Designing a minibinder against a Methylobacteriaceae response regulatory domain

How can a binder cover exposed hydrophobic side chains when charged ones lie right beside them? That is the problem on this response regulatory domain-containing protein from Methylobacteriaceae, where leucines, phenylalanines and a proline share a surface with acidic residues and an arginine.

Target sequence: MTDAPNAKTALVVEDEMLFRLEVRDLLEAEGYAVVEAGNAAQALERLDEGVVLVVTDVRMPGSMDGLALAREVTRRRTDVAVVVVSAQMTPRPGDLPEHVPFVERPFLEKGFHAALDRAEAARTTRR

Starting binder, 78 residues: SDPLFDLVRDYLKNPGKPVLEDELRRFYREHYGIDFDDSVIRFTQSRIEDFREKMKDDDPDEIAATITRRLKKILGLN

Structure prediction before any mutation:
């Protein structure tokens, strides 16, 4: 009985393949179809209509980091939830759009799920 | 009975024990018959080191189970 009329798509942005697979597996367990990107430019190219969630690491190669990507996604798509993953820094107030949560690496499933819930609540509130 | 879980838990319970790449290579060879490349070895090392440092107040058995499950899924291990 698989009556899911709308597949929900998440875009995972991470340059290190094994870390990217870790996030992908967690999102697939939550029922997301997953699109992957290795940098911000590729992420923006793959940010199509079906994407409802972006999960991005902060540090990535290229001219745009994950904080900048989170800002750009939020600017382009008020209908997309954004979560930022950070290994070595806590974003300061103003580094992220209001209500874009971050989660520190490493994380357990419940910490990741809490960040997803916060991002979804923030998305809904912005309407 | 799960040697990967036992390895990871031992590292988590012994924060002074270095997580050596040669030890991880030997472990995968001995228990899985696989000579993984450097990226897999460093990924394994980083999972253990990062969780051990940043989640030292959490239940080590829960963390070991999490790391083990993720490694097995990502690497295709039983």
């Amino acid at each position: 009985m698989t009556d899911a009329p709308n597949a929900k798509t998440a875009l995972v942005v991470e340059d290190e393949m094994l870390f990217r697979l870790e996030v992908r597996d967690l999102l697939e367990a939550e029922g997301y179809a997953v699109v992957e990107a290795g940098n911000a430019a590729q992420a923006l190219e793959r940010l199509d209509e079906g994407v409802v969630l972006v999960v991005t690491d902060v540090r990535m190669p290229g001219s745009m980091d994950g904080l900048a990507l989170a800002r750009e996604v939020t600017r382009r798509r008020t209908d997309v939830a954004v979560v930022v993953v950070s290994a070595q820094m806590t974003p300061r107030p103003g580094d992220l759009p209001e209500h874009v949560p971050f989660v520190e690496r490493p994380f357990l499933e419940k910490g990741f799920h809490a960040a997803l819930d916060r991002a979804e609540a923030a998305r809904t509130t912005r309407r | 009975s799960d040697p990967l879980f036992d390895l990871v838990r031992d590292y988590l319970k012994n924060p002074g024990k270095p997580v050596l790449e040669d030890e991880l290579r030997r472990f995968y060879r001995e228990h899985y018959g696989i000579d993984f490349d450097d990226s897999v070895i460093r990924f394994t090392q980083s999972r253990i080191e990062d969780f051990r440092e940043k989640m030292k107040d959490d239940d080590p058995d829960e963390i070991a189970a999490t790391i083990t499950r993720r490694l097995k899924k990502i690497l295709g291990l039983n």

All structures and binding outcomes here are computed predictions, not measurements. Each round edits the reference, meaning the best binder so far, and edited positions always belong to the binder.

1. D50P replaces a helix 3 aspartate that rests against target P106. Is predicted binding better after this edit, or not? Result: Not. It is worse. P50 still meets P106, and binder K54 gains a salt bridge to target E104, but binder R70 loses its packing against target E22. Proline lacks a backbone NH and may distort the helix. The starting design remains the reference.

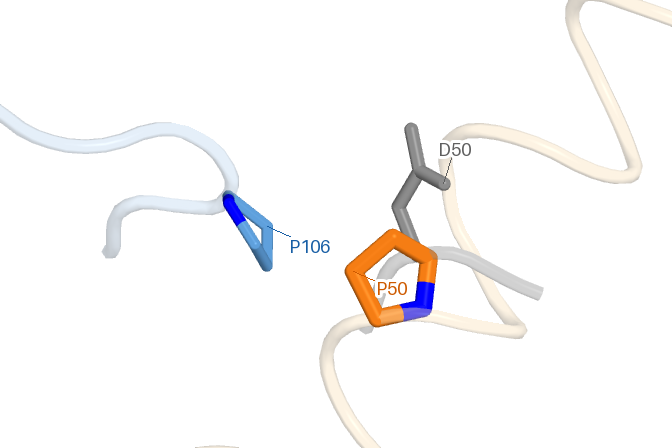
D50P beside target P106, with the old side chain gray, the new one orange and the target blue. Throughout, dashed lines are the polar contacts of just the one model drawn; the text follows the consensus of the predictions, so the two can differ.

2. R47F replaces a helix 3 arginine that touches target F19 and forms a salt bridge with target E22, while lying near target R105. Is the variant's predicted binding stronger or weaker? Result: Stronger, and it becomes the reference. F47 lies against E22. Binder M55 and I74 gain contacts with target F107 and L18, respectively, although binder F51 loses F107. Relief of the repulsion from R105 may outweigh the lost salt bridge.

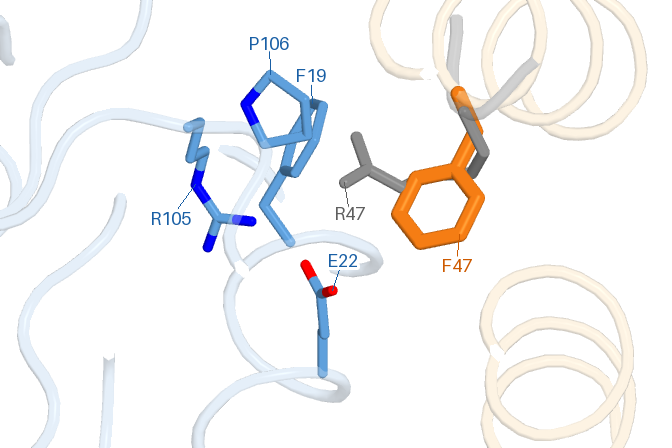
R47F with target F19, E22, R105 and P106.

3. F43Y+R70H changes two helices. In helix 3, F43 touches target L18 and F19. In helix 4, R70 forms salt bridges with target E22 and E109 and a hydrogen bond to the backbone of target F107. Is this variant predicted to bind worse than the reference? Result: Yes, far worse. No reliable bound arrangement emerges, and this round alone cannot divide the blame between the edits.

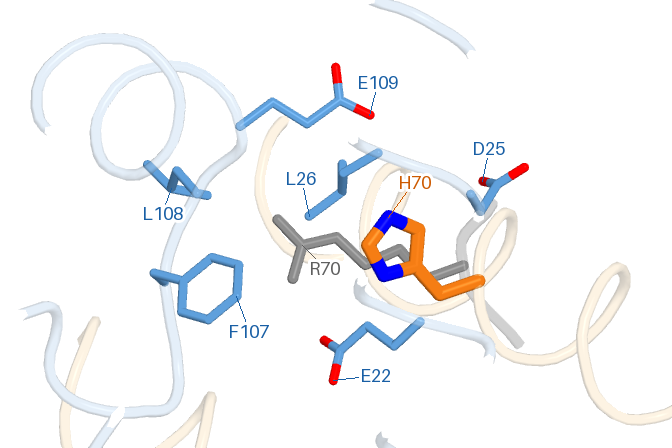
R70H with target E22, D25, L26 and F107 to E109.

4. D50R+I74L alters the aspartate beside target P106 and a helix 4 isoleucine that contacts target L18 and E22. What is the predicted effect on binding? Result: Strongly negative. The binder has no dependable placement on the target. Either the reversed charge or the altered side-chain branching could be responsible.

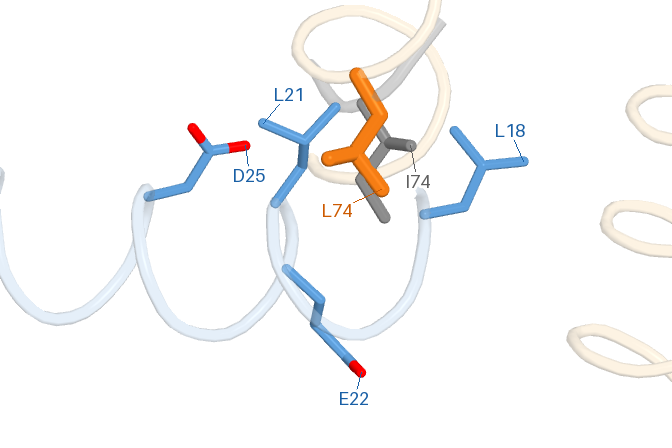
I74L with target L18, L21, E22 and D25.

5. R70H, now alone, replaces the arginine that links target E22, E109 and the F107 backbone. Is this version expected to be a better binder than the reference? Result: No, a far poorer one, with no convincing docked structure. Histidine is shorter and mostly neutral, so it probably cannot span the two glutamates. This edit is enough to produce a loss like that of round 3.

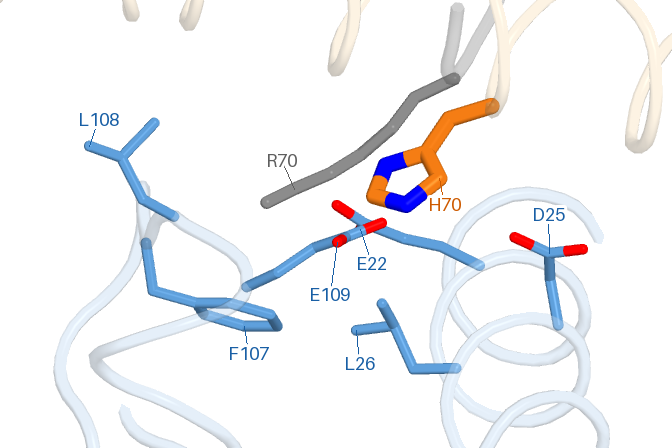
R70H near target E22, F107 and E109.

6. I74K puts a lysine where isoleucine meets target L18 and E22. Is predicted binding better afterward, or not? Result: Not. It is much worse, and the modelled complex is too uncertain to show contacts. Despite the acidic target residues nearby, this position seems to need a nonpolar side chain against L18.

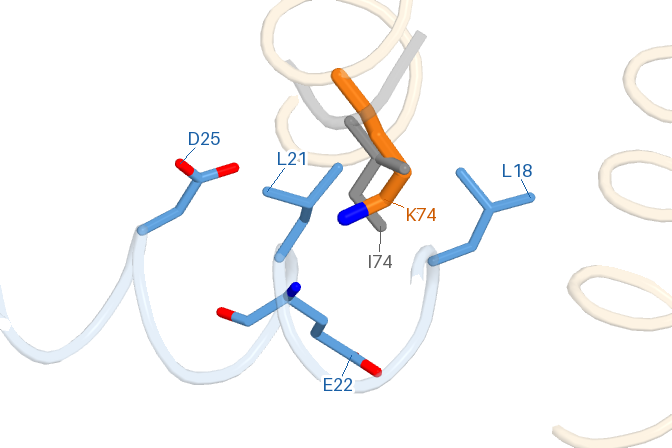
I74K with target L18, L21, E22 and D25.

7. D50G+R70T removes the side chain resting on target P106 and replaces the arginine that holds target E22, F107 and E109. Is predicted binding stronger or weaker? Result: Far weaker, with no settled binding geometry. Threonine cannot form arginine's salt bridges, and glycine tends to loosen helices, so both edits may contribute.

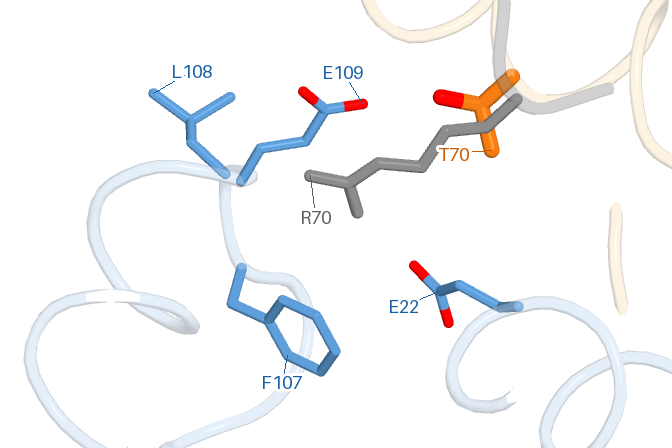
R70T with target E22, F107, L108 and E109.

8. I74R swaps the isoleucine against target L18 and E22 for arginine. Is the variant predicted to bind worse than the reference? Result: Yes, much worse. As with lysine, no trustworthy complex emerges. The likely lesson is that a long, charged side chain cannot stand in for compact hydrophobic packing here.

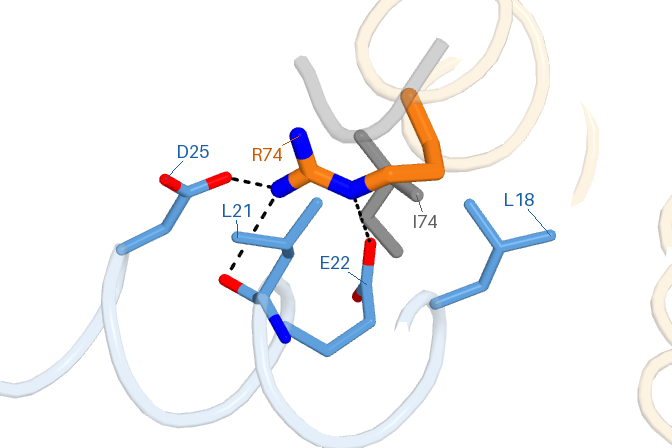
I74R with target L18, L21, E22 and D25.

9. F47M exchanges the ring lying against target E22 for a flexible, nonpolar chain. What is the predicted effect on binding? Result: Neutral, so the reference keeps F47. M47 only grazes E22, binder F51 regains target F107, and binder I74 shifts from target L18 to L21. This suggests that the gain in round 2 owes more to removing arginine than to adding an aromatic ring.

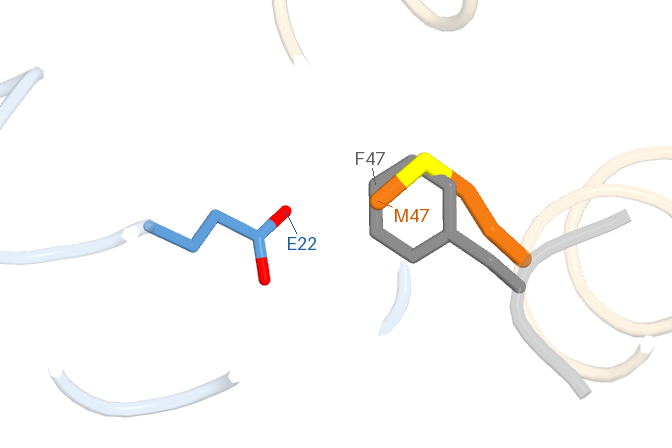
F47M beside target E22.

10. F43Y, by itself, adds a hydroxyl to the ring that sits on target L18 and F19. Is this version expected to be a better binder than the reference? Result: No, a far poorer one. Y43 keeps both neighbors, and binder K54 gains a hydrogen bond to the backbone of target R105. However, binder R70 loses its packing against target E22 and its salt bridge to target E109. The hydroxyl may be hard to accommodate at this hydrophobic patch, shifting the wider interface.

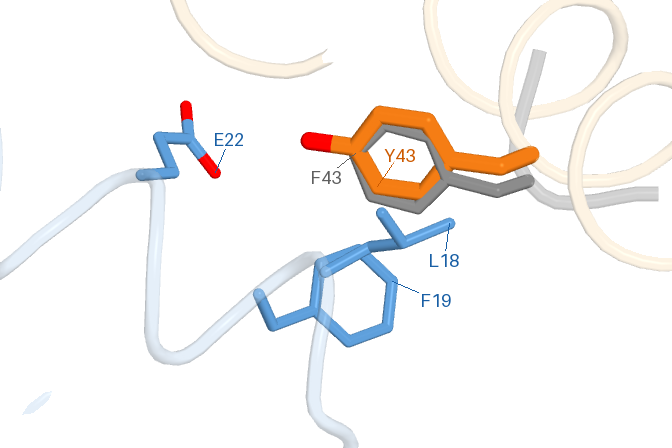
F43Y with target L18, F19 and E22.

11. F51I replaces a helix 3 phenylalanine that contacts target P106. Is predicted binding better after this edit, or not? Result: Not. It is far worse, and the binder cannot be placed reliably. Aromatic rings stack well against proline, and a smaller, branched side chain probably fails to fill the same space.

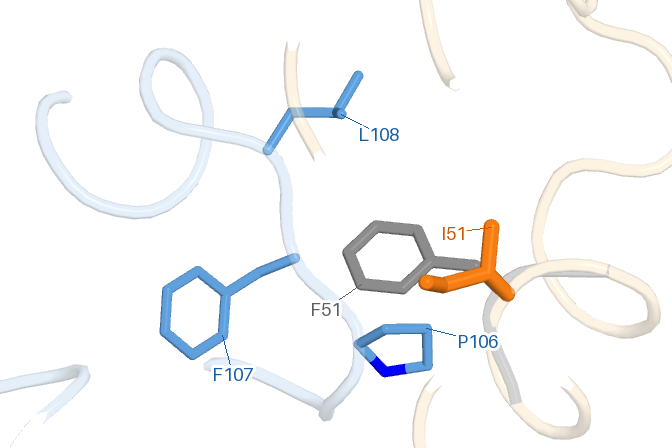
F51I laid onto the earlier design's pose, with target P106, F107 and L108.

12. F51K puts lysine in place of that same ring on target P106. Is predicted binding stronger or weaker? Result: Much weaker, with no credible bound structure. A positive charge near target R105 may add a penalty, but since isoleucine also fails, loss of the ring is the simpler explanation.

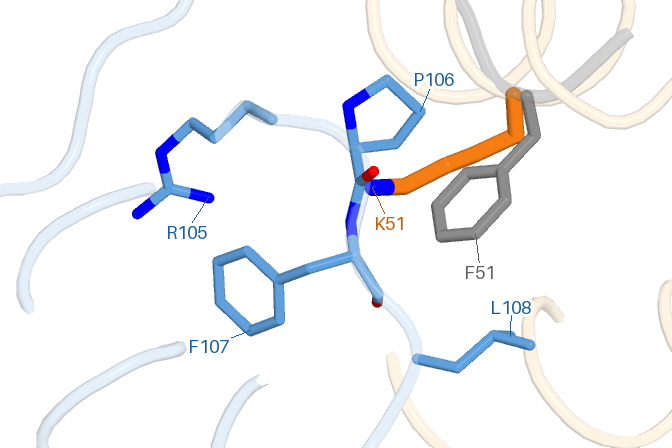
F51K laid onto the earlier design's pose, with target R105 to L108.

13. M55S shortens a helix 3 methionine that reaches target F107 and L108. Is the variant predicted to bind worse than the reference? Result: Yes, far worse. Its position on the target becomes uncertain. Small, polar serine presumably leaves this hydrophobic stretch of the target's loop uncovered.

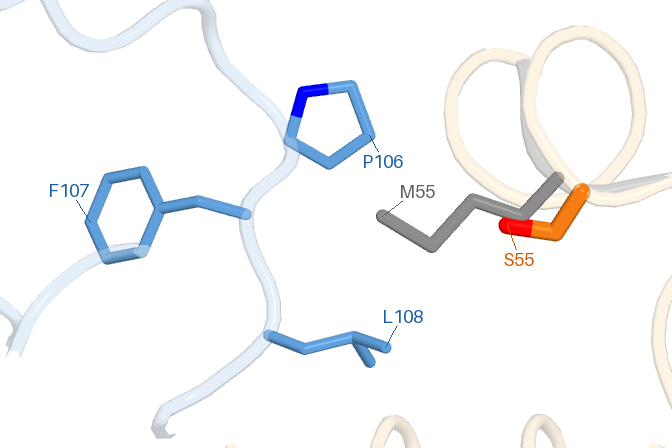
M55S with target P106, F107 and L108.

14. F43Y+I63L changes the ring on target L18 and F19, along with a helix 4 isoleucine that just brushes target L108. What is the predicted effect on binding? Result: Strongly negative. Y43 adds a hydrogen bond to target E22 and L63 still only brushes L108, while binder R70 loses packing against target E22 and F107. F43Y is already very costly alone, so all we learn of I63L is that it does not rescue it.

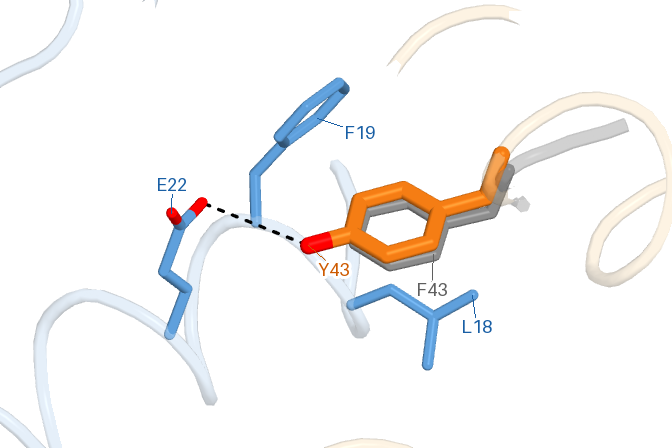
F43Y beside target L18, F19 and E22.

15. K73E reverses the charge of a helix 4 lysine lying against target D25. Is this version expected to be a better binder than the reference? Result: No, a poorer one. E73 still touches D25, but now two negative charges sit close together. Their repulsion is the likely cost.

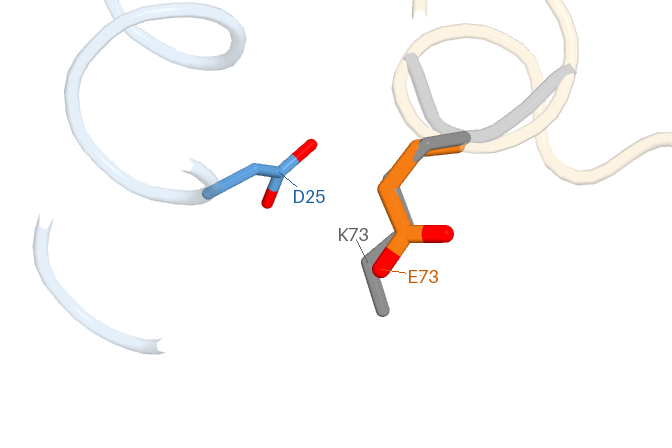
K73E beside target D25.

16. R52K changes a helix 3 arginine that makes no lasting contact with the target. Is predicted binding better afterward, or not? Result: Not better; about unchanged, and the reference keeps R52. K52 does not engage the target either, which probably explains why this charge-preserving edit matters little.

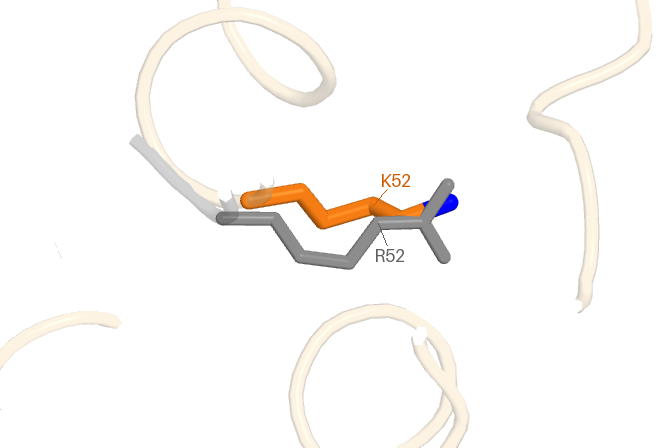
R52K, with no target residue close enough to be drawn.

17. F51L+R70E replaces both the ring on target P106 and the arginine paired with target E22 and E109. Is predicted binding stronger or weaker? Result: Far weaker, with no well-defined complex. E70 would face like charges, and L51 lacks the aromatic surface, but their separate costs are unknown.

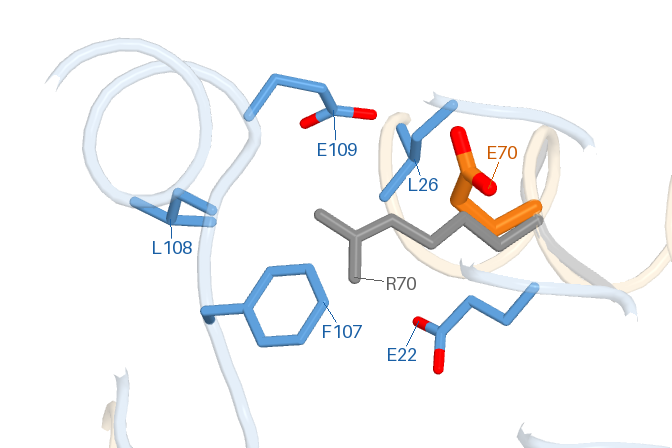
R70E laid onto the earlier design's pose, with target E22, L26 and F107 to E109.

18. I63R introduces arginine where isoleucine lightly touches target L108. Is the variant predicted to bind worse than the reference? Result: Yes, much worse, and no reliable binding mode appears. So faint a contact does not explain so large a loss. Arginine might crowd the interface or disturb the binder's own fold.

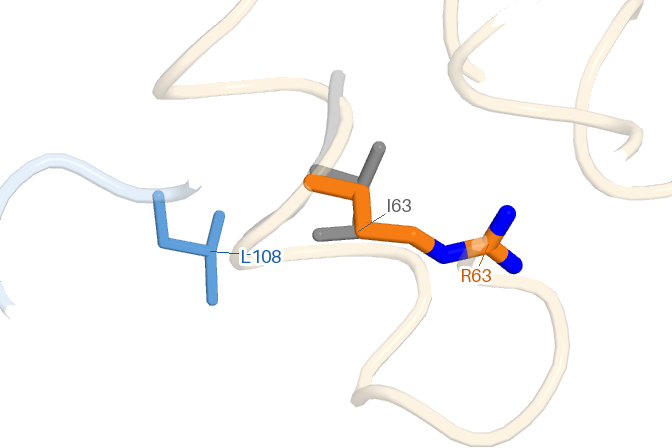
I63R beside target L108.

19. K17R+M55F changes a loop lysine with no persistent target contact and the methionine against target F107 and L108. What is the predicted effect on binding? Result: Positive, and the variant becomes the reference. F55 covers target P106 as well as F107 and L108, and binder K54 gains hydrogen bonds to the backbone of target E104 and P106. R17 still has no regular partner on the target. Broader packing by F55 is a plausible reason, but neither edit is tested alone.

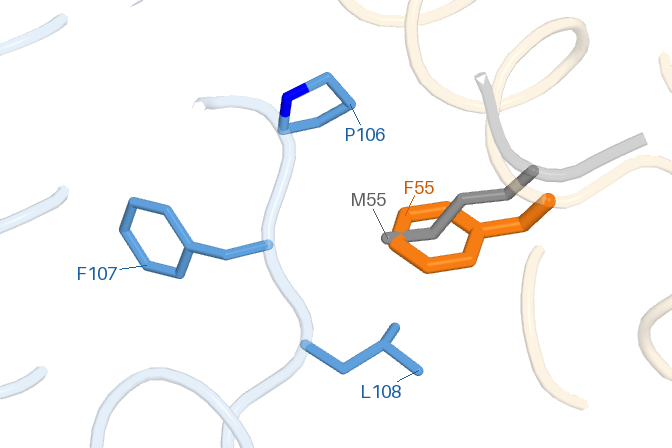
M55F with target P106, F107 and L108.

The best design overall carries K17R+R47F+M55F and is predicted to bind far better than the starting design, with a confidently modelled interface.

Final sequence: SDPLFDLVRDYLKNPGRPVLEDELRRFYREHYGIDFDDSVIRFTQSFIEDFREKFKDDDPDEIAATITRRLKKILGLN

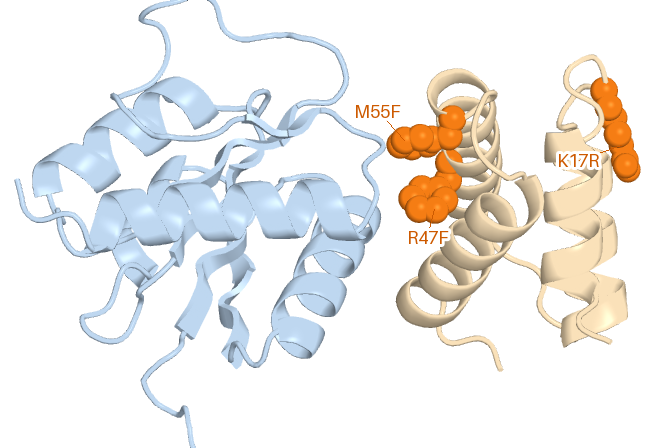
The whole final complex, with the target pale blue, the binder pale orange and the side chains that differ from the start as orange spheres.

What does this target want from a binder? The predictions favor nonpolar cover over two patches. On the target helix bearing L18 and F19, they favor phenylalanine at binder position 43 and isoleucine at 74. On the target loop from P106 to L108, they favor phenylalanine at binder position 51 and a large hydrophobic residue at 55, with binder K54 hydrogen-bonding to the nearby target backbone.

Charge is favored in specific places. Binder R70 bridges target E22 and E109, binder R69 also pairs with E109, and lysine suits binder position 73 better than glutamate does beside target D25. Near target R105, binder position 47 does better uncharged, as phenylalanine or methionine. Within the binder, the predictions argue against replacing R70, adding a hydroxyl at 43, shrinking 51 or 55, putting proline at 50, or placing a positive charge at 51, 63 or 74.